Designing an antibody against a Deinococcus YlxR protein

A protein surface that mixes charges, small polar groups and hydrophobic rings poses an awkward chemical problem. A binder has to cover the greasy parts while making up for the water it strips from the polar ones. Here that surface belongs to a YlxR domain-containing protein from Deinococcus, and the binder is an antibody Fv. Every structure and outcome below is computed, not measured in an assay.

The target sequence: MSFTPERTCVACRKKRPQSEMLRFRKSSEGWVMQDEDRFGRGAYVCADSPACWNEKKLRRLGRSSQRLSEQLNTRRS

The starting design: VH: QVQLQQSGPELVKPGASVKISCKASGYTFTKNSMNWVKQRPGQGLEWIGRIMPGSGYTNYSEKFKGKATLTADKSSSTAYMHLSSLTSVDSAVYFCARYRFSISSLYYDFYWGQGTSVTVSS VL: DILLTQSPAILSVSPGERVSLSCRASQSIGKFLHWYQQRTNGSPRPLIKYATTLESGIPSRFSGSGSGTDFTLNINSVESEDIADYFCQQSYTYPLTFGAGTKLELK

Modelled complex:
């Protein structure tokens, strides 16, 4: 059995391998999408379920939720 | 060239189990989800569930929890679906379908196997 | 679960006619709606992805439109090889769901 770190999606609350999720990190300007490296604690969202990119479901990210929802939905191509 | 080769037709009695295989080639097996879909005559298509072969993560339609179990063998690039406690409503054609997935580009497309007919005879 | 309702269930046409097939979602799914063609005893063949993007190798007489809840597949001049079942599928959320399909047949 391969052990891969699991994380909980902030939108749907399902626990999944982090390799299948997009990661946000907390910065001084709120939550931002993390490109490659991961440091410390982050927030995760399912990468393969656009329903999880909905602003209301991202509200645990506070005032960042609208901007990140828009960012996620514009990355699809 | 992507190919999904499914195992042959199954004729079984009620109460039995079957295990359908789907051998993949022409793409990176571990980086794409393998989906399973049921099609009964006149009933359309029902998504059963999916497996991510790299991690072993599975996600099932609620209707098929307890009915279907998905596994994958990375060394042979083969996905499996086990169906238990078969009854007449389980008679159908079952497709495997690779759902192409890329976190960086978010490209999604299905490539479908040829289907496996399962007939449950009374 | 997201219900996809297709209409009509059966559509009888003559070659050369323009047809429109409808798919309606029970909630907004953005553009995460895909169209497939399935001939008798065949596997589903992708036609349109993301509501409007034509798959490679699909004739230009096929097109898709819509977003949100209302989607349309158009065939601007039906040919005899287009006789098949057509169904929509959403990839917005799990479980993935399919419409019941529209059977296209010749008069």
């Amino acid at each position: 059995m391969s052990f891969t770190p699991e994380r909980t999606c902030v939108a749907c609350r399902k626990k999944r391998p982090q390799s299948e999720m997009l990661r946000f990190r907390k910065s001084s300007e709120g939550w931002v999408m993390q490109d490659e490296d991961r440091f410390g604690r982050g927030a995760y969202v399912c990468a393969d379920s656009p329903a999880c990119w909905n602003e209301k479901k991202l509200r645990r990210l506070g005032r960042s939720s609208q901007r990140l929802s828009e960012q996620l939905n514009t990355r699809r191509s | 060239q992507v190919q999904l080769q499914q195992s042959g037709p199954e004729l079984v009695k009620p109460g039995a189990s079957v295990k359908i295989s789907c051998k993949a080639s022409g793409y990176t097996f571990t980086k794409n989800s393998m989906n399973w879909v049921k099609q009964r005559p006149g009933q359309g298509l029902e998504w059963i569930g999916r497996i991510m072969p790299g991690s072993g993560y599975t996600n099932y339609s609620e209707k098929f929890k307890g009915k279907a179990t998905l596994t994958a063998d990375k060394s042979s690039s083969t996905a499996y679906m086990h169906l238990s406690s078969l009854t007449s409503v389980d008679s159908a054609v079952y497709f495997c379908a690779r759902y192409r997935f890329s976190i960086s580009s978010l490209y999604y497309d299905f490539y479908w196997g040829q289907g496996t007919s399962v007939t449950v005879s009374s | 679960d997201i219900l996809l309702t297709q209409s009509p269930a059966i559509l009888s046409v003559s070659p050369g006619e323009r047809v429109s097939l409808s798919c309606r979602a029970s909630q907004s799914i953005g553009k995460f709606l895909h169209w497939y063609q399935q001939r008798t005893n065949g596997s589903p063949r992708p036609l349109i992805k993301y509501a409007t993007t034509l798959e490679s190798g699909i004739p230009s007489r096929f097109s898709g439109s819509g977003s949100g809840t209302d989607f349309t597949l158009n065939i601007n001049s039906v040919e005899s090889e287009d006789i098949a079942d057509y169904f929509c599928q959403q990839s917005y959320t799990y479980p993935l769901t399919f419409g019941a399909g529209t059977k296209l047949e010749l008069k």

Numbering runs sequentially along each chain, not by an antibody scheme. Binder residues are marked heavy or light, and all others belong to the target. Each variant is built on the best design so far, the incumbent, and compared with it.

The starting design has no reliable placement on the target, so its contacts are unknown. What does changing light serine 91 to threonine, in CDR-L3, do to predicted affinity? It leaves it about unchanged, and the serine stays. The threonine only grazes Asp48 and Pro50, so its extra methyl group probably finds little to do.

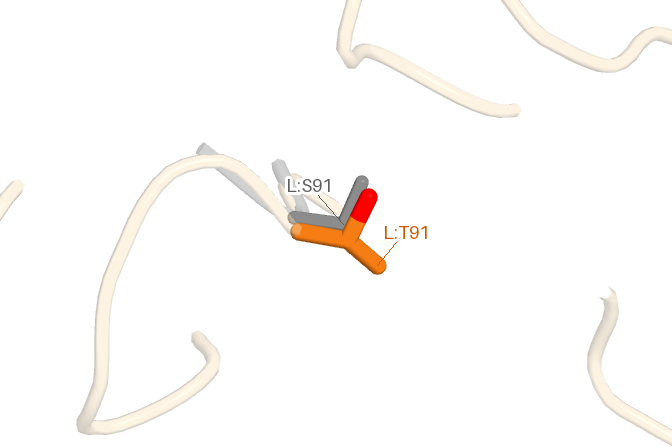
Light serine 91 to threonine, with the old side chain gray and the new one orange; target residues, blue in close-ups, are too distant to appear here. Only one of the repeated predictions is pictured each time, with dashes for its possible hydrogen bonds; a bond that most other predictions lack is treated as absent in the text.

The next variant combines heavy serine 55 to asparagine and heavy tyrosine 57 to serine in CDR-H2, heavy tyrosine 108 to tryptophan in CDR-H3, and light tyrosine 92 to asparagine in CDR-L3. Is it predicted to bind less well than the incumbent? Yes, less well, and it is dropped. Neither design docks convincingly, so contacts cannot explain the difference.

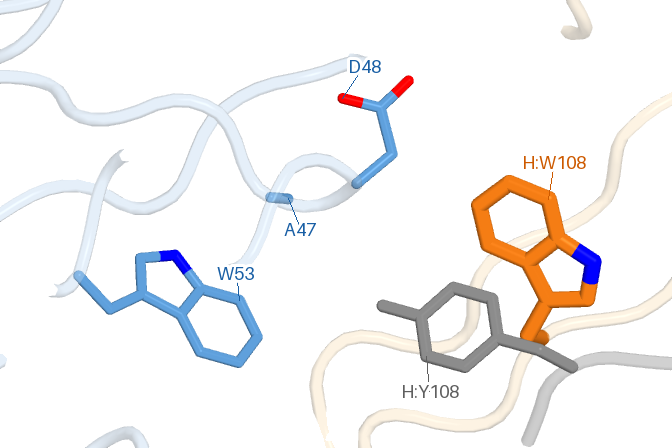
Heavy tyrosine 108 to tryptophan, with target Ala47, Asp48 and Trp53.

What is the expected effect of changing heavy serine 105 to tryptophan, in CDR-H3? Essentially none, so the serine remains. The new ring lies against Arg76, a common pairing for an aromatic side chain, but that contact alone appears insufficient.

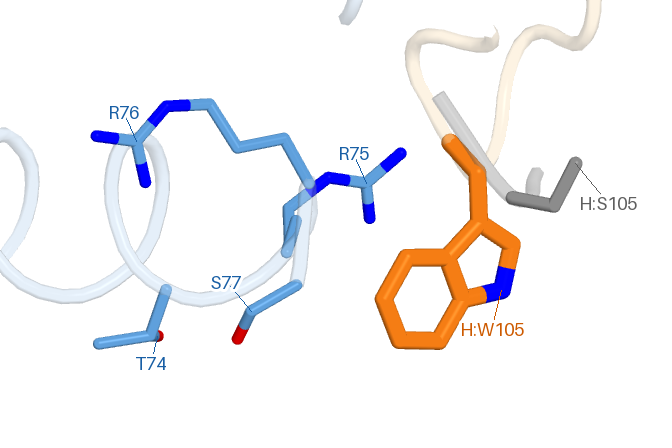
Heavy serine 105 to tryptophan, with target Thr74 through Ser77.

What does changing heavy serine 55 to threonine do to predicted affinity? It raises it, and this variant becomes the incumbent. The antibody now has a credible placement, with heavy Thr55 brushing Ser2, Thr4, Pro17, Ser19 and Glu20. Such faint contacts hardly explain the gain, though a branched side chain that keeps the hydroxyl may steady the loop.

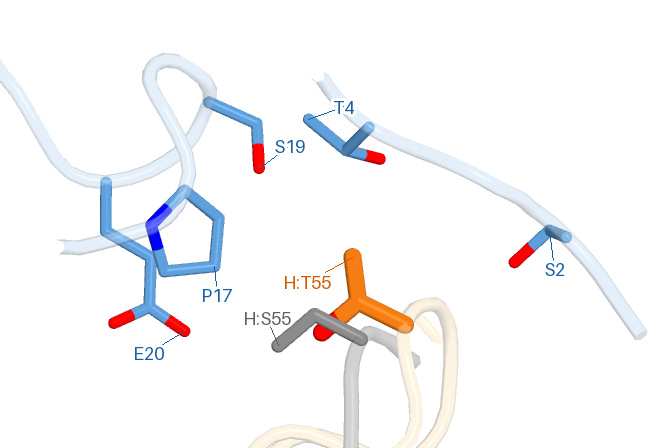
Heavy serine 55 to threonine, with target Ser2, Thr4, Pro17, Ser19 and Glu20.

In CDR-H3, heavy Ser102 just reaches Arg75. Does changing heavy serine 102 to leucine weaken predicted binding? Yes, greatly, and the variant has no dependable placement. The loop may lack room for a larger, hydrophobic side chain here.

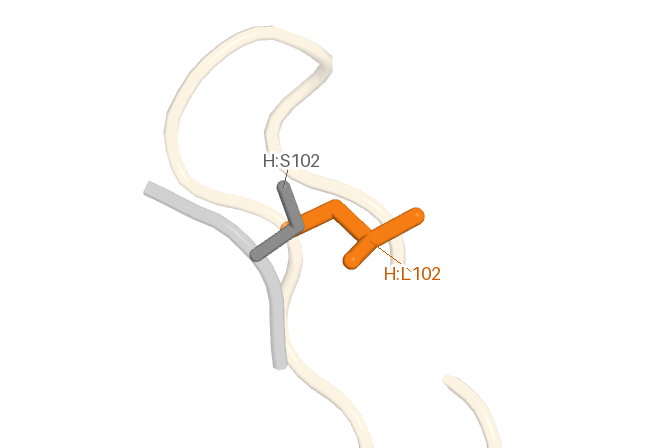
Heavy serine 102 to leucine, with no target residue near enough to draw.

Heavy Tyr57 rests on Arg16 and Pro17, while heavy Leu106 lies against Trp53, Arg75 and Arg76. Heavy Tyr108 grazes Ala47, and light Thr53, in CDR-L2, has no regular partner. What should we expect from combining heavy tyrosine 57 to phenylalanine, heavy leucine 106 to valine, heavy tyrosine 108 to aspartate and light threonine 53 to serine? Binding is expected to diminish sharply, and the docking becomes uncertain. Trimming two contact residues is a plausible cause, but no single replacement can be blamed.

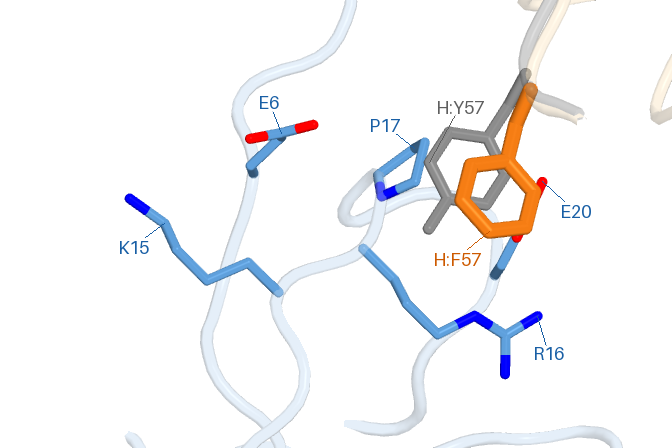
Heavy tyrosine 57 to phenylalanine, with target Glu6, Lys15, Arg16, Pro17 and Glu20.

Heavy Phe101, in CDR-H3, covers Ala47 and Asp48. What does changing this phenylalanine to glutamine do to predicted affinity? It lowers it steeply, leaving no trustworthy picture of the complex. A flexible amide probably cannot stand in for the broad, nonpolar face of the ring.

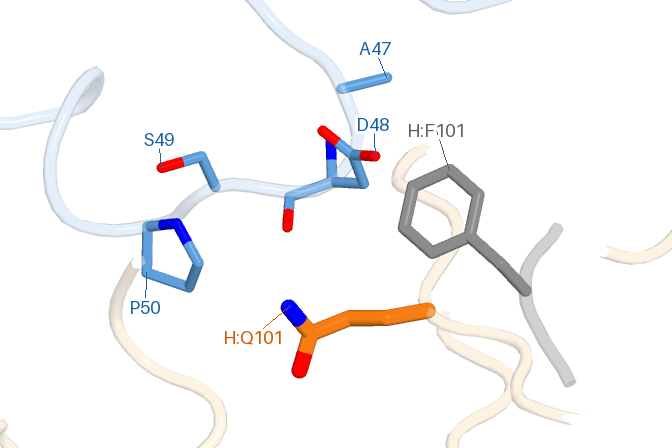
Heavy phenylalanine 101 to glutamine, overlaid on the earlier design's pose, with target Ala47 through Pro50.

Light Tyr92 sits against Pro50 and Ala51, and its backbone hydrogen-bonds to that of Ala51. Is a variant with light tyrosine 92 to leucine predicted to bind less well? Yes, far less well, with no settled placement. Leucine could make the same backbone bond, so the likelier loss is the aromatic ring, a good partner for proline.

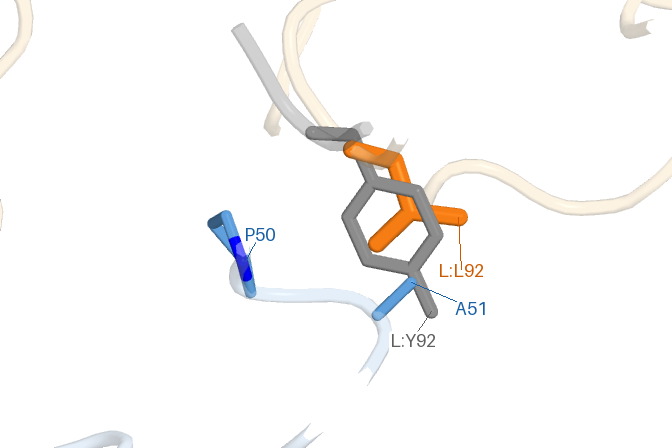
Light tyrosine 92 to leucine, with target Pro50 and Ala51.

Light Phe32, in CDR-L1, presses on Pro50 and Trp53, and heavy Thr55 skims the patch around Ser19. Heavy Met34 in CDR-H1 and heavy Arg100 in CDR-H3 make no consistent target contact. What is the expected effect of heavy methionine 34 to isoleucine, heavy threonine 55 to aspartate, heavy arginine 100 to lysine and light phenylalanine 32 to tyrosine together? Predicted binding falls a long way, and the contacts become unreadable. An aspartate near Glu20 could be repelled, although the four effects cannot be separated.

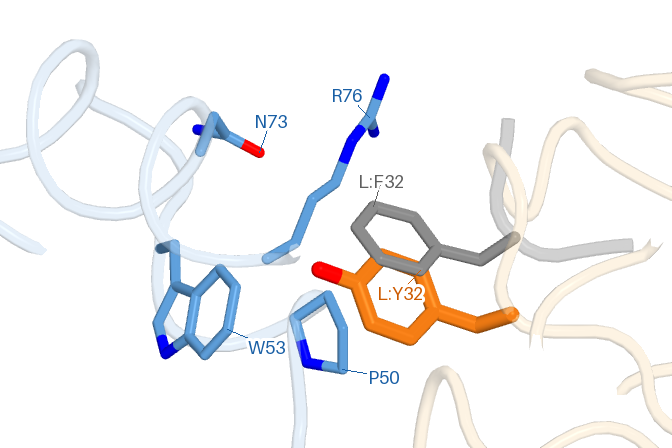
Light phenylalanine 32 to tyrosine, with target Pro50, Trp53, Asn73 and Arg76.

Light Tyr50, in CDR-L2, has no persistent contact with the target. What does changing this tyrosine to tryptophan do to predicted affinity? It lowers it greatly, and the antibody loses its clear placement. The contacts offer no explanation, though the larger ring might crowd neighboring loops.

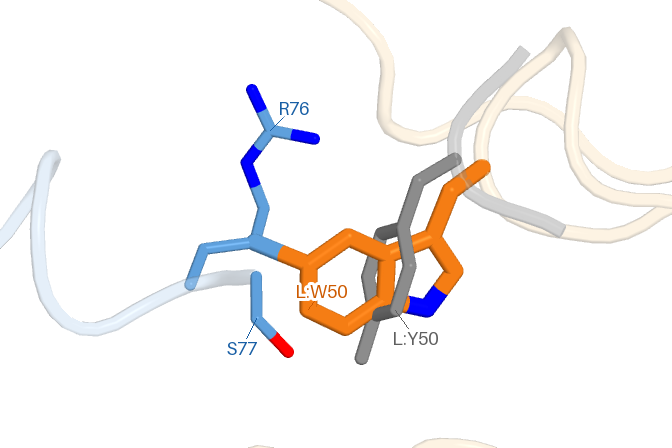
Light tyrosine 50 to tryptophan, with target Arg76 and Ser77.

The incumbent still carries only the heavy Thr55 replacement, and its light Ser91 brushes Asp48 and Pro50. Does changing light serine 91 to alanine weaken predicted binding? Yes, so the serine stays. Alanine grazes only Pro50, and the interface shifts elsewhere. Heavy Ile103 loses its packing against Glu20 and its backbone hydrogen bond to Arg75, while heavy Ser104 gains a backbone bond to Arg75, heavy Thr55 settles on Thr4 and heavy Leu106 meets Leu22. The serine hydroxyl may help position CDR-H3 indirectly.

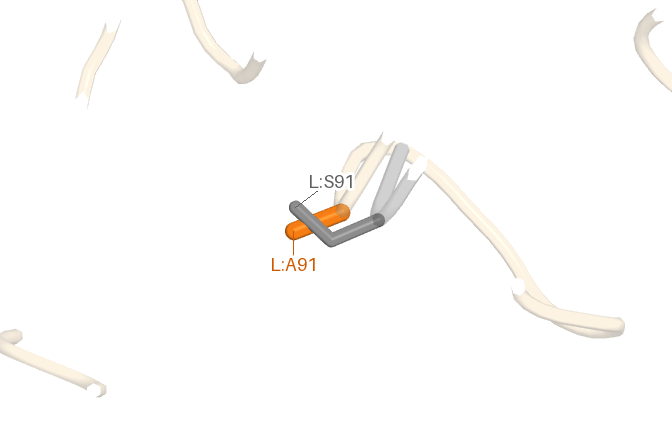
Light serine 91 to alanine, with no target residue close enough to show.

Heavy Ile103 nestles against Glu20, Leu22 and Ala47, alongside its backbone bond to Arg75. What should we expect from heavy isoleucine 103 to leucine? It is expected to enhance binding, and the variant becomes the incumbent. Leucine keeps the backbone bond but, of those three packing partners, only Leu22. Since the two side chains are isomers, the gain may come from a more comfortable shape.

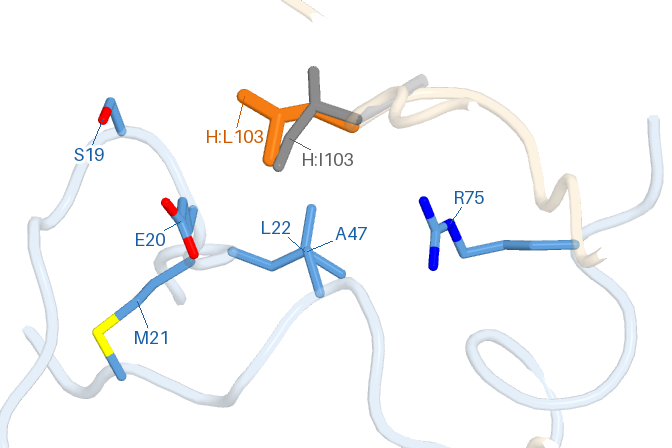
Heavy isoleucine 103 to leucine, with target Glu20, Leu22, Ala47 and Arg75.

With heavy Leu103 now touching Leu22 and bonded to Arg75, what does changing this leucine to phenylalanine do to predicted affinity? It lowers it sharply, so leucine stays. The ring still meets Leu22, but the bond to Arg75 disappears, heavy Phe101 leaves Glu20, and heavy Leu106 loses a backbone bond to Ser77. New packing between light Tyr50 and Arg76 does not compensate. The extra bulk probably pushes CDR-H3 out of position.

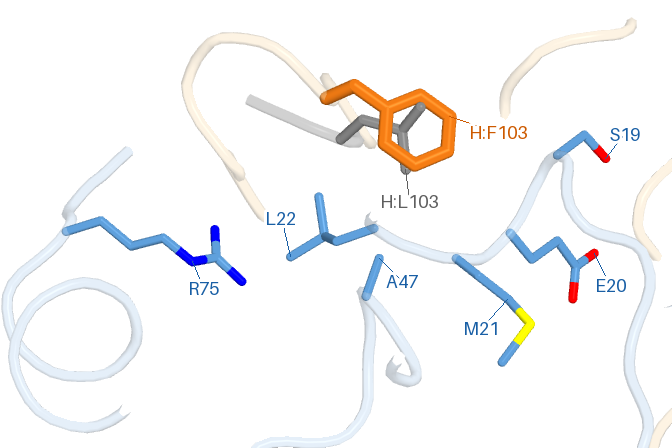
Heavy leucine 103 to phenylalanine, with target Glu20, Leu22, Ala47 and Arg75.

In this incumbent, light Ser91 makes only glancing contact with Pro50. Is a variant with light serine 91 to aspartate predicted to bind less well? Yes, much less well, and no reliable complex emerges. A carboxylate may be costly to bury here, particularly with Asp48 in the neighborhood.

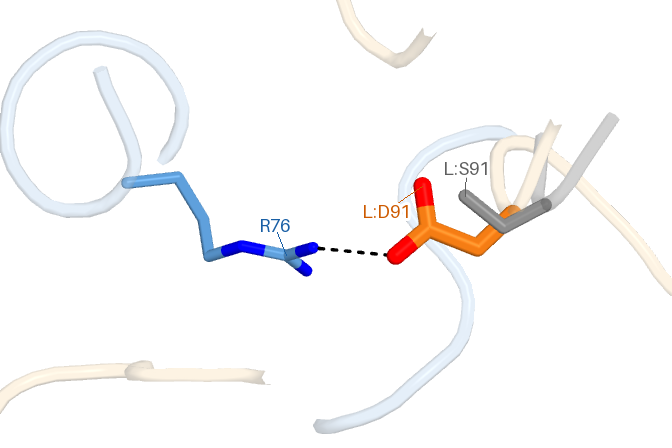
Light serine 91 to aspartate, with target Arg76.

Heavy Asn59, in CDR-H2, has no regular partner, and heavy Ser105 rests on Ser77. Light Phe32 covers Pro50, while light Tyr50 now skims Arg76 and Ser77. What is the expected effect of combining heavy asparagine 59 to leucine, heavy serine 105 to tyrosine, light phenylalanine 32 to tyrosine and light tyrosine 50 to proline? Binding is expected to improve, and all four pass into the new incumbent.

Heavy Leu59 grazes Arg16, and heavy Tyr105 spans Arg76 and Ser77. Light Tyr32 lies against Pro50 and Trp53 and hydrogen-bonds to Asn73, while light Pro50 makes no lasting contact. Elsewhere, heavy Arg50 gains a salt bridge with Asp48 and light Lys31 bonds to the backbone of Asn73, although Ser77 loses its bond with heavy Leu106 and its packing with heavy Tyr107. The added polar pairings plausibly outweigh those losses, but the credit belongs to the group.

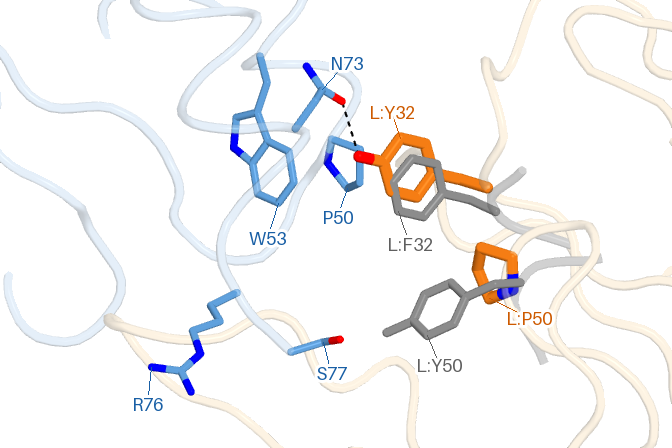
Light phenylalanine 32 to tyrosine and light tyrosine 50 to proline, with target Pro50, Trp53, Asn73, Arg76 and Ser77.

Heavy Thr55 now brushes Ser2, Thr4, Ser19 and Glu20, heavy Leu59 and heavy Tyr105 sit as just described, and heavy Tyr108 has no steady partner. What does combining heavy threonine 55 to valine, heavy leucine 59 to tryptophan, heavy tyrosine 105 to phenylalanine and heavy tyrosine 108 to aspartate do to predicted affinity? It lowers it greatly. Heavy Val55 meets Pro17 and heavy Trp59 lies on Lys14 and Arg16, but neither heavy Phe105 nor heavy Asp108 holds the target. Heavy Tyr57 loses its bond to the Lys15 backbone and its packing against Arg16, and heavy Leu106 loses its backbone bond with Arg76. The replacements seem to trade established contacts for poorer ones, with no single culprit isolated.

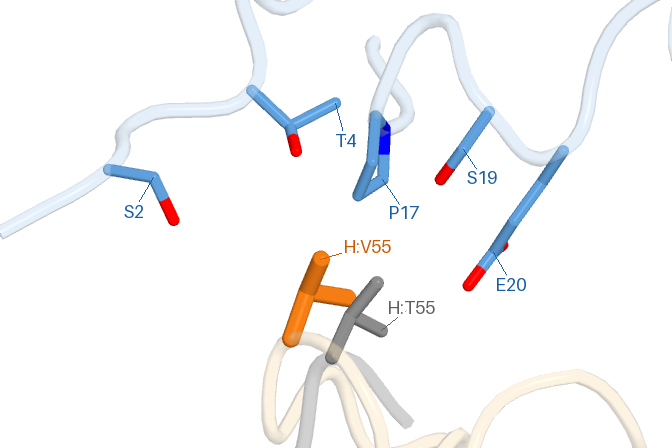
Heavy threonine 55 to valine, with target Ser2, Thr4, Pro17, Ser19 and Glu20.

The best design overall therefore carries heavy Thr55, Leu59, Leu103 and Tyr105, with light Tyr32 and Pro50. It is predicted to bind far better than the start, with moderate confidence in the modelled interface.

Its sequence: VH: QVQLQQSGPELVKPGASVKISCKASGYTFTKNSMNWVKQRPGQGLEWIGRIMPGTGYTLYSEKFKGKATLTADKSSSTAYMHLSSLTSVDSAVYFCARYRFSLSYLYYDFYWGQGTSVTVSS VL: DILLTQSPAILSVSPGERVSLSCRASQSIGKYLHWYQQRTNGSPRPLIKPATTLESGIPSRFSGSGSGTDFTLNINSVESEDIADYFCQQSYTYPLTFGAGTKLELK

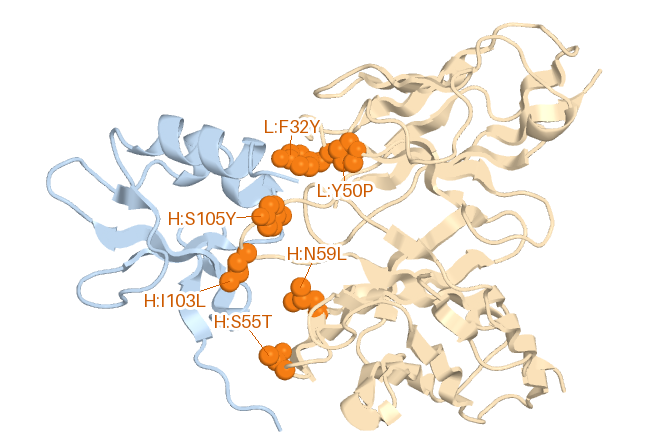
The final complex, with the target pale blue, the binder pale orange and side chains that differ from the start as orange spheres.

The predictions favor aromatic rings across the target's Ala47 to Trp53 stretch, supplied by heavy Phe101 and light Tyr32, Tyr92 and Tyr94. Polar partners accompany them: light Tyr94 bonds to Asp48, light Lys31 and Tyr32 engage Asn73, and heavy Arg50 bridges Glu20 and Asp48 despite the like charge of nearby Arg16. Heavy Tyr57 covers Arg16 and Pro17 while bonding to the Lys15 backbone, and heavy Met52 rests on Glu20.

Along the target's tail, they favor leucines at heavy 103 and 106, whose backbones bond to Arg75 and Arg76, with heavy Tyr105 alongside. The evidence for heavy Leu106, heavy Tyr105 and light Tyr32 comes only from contacts and grouped replacements. At the margins, small hydroxyl-bearing residues fare best: threonine at heavy 55 and serine at heavy 102 and light 91.

The predictions argue against giving up the rings at heavy 101 or light 92, adding bulk at heavy 102, heavy 103 or light 50, and removing the hydroxyl or introducing a negative charge at light 91.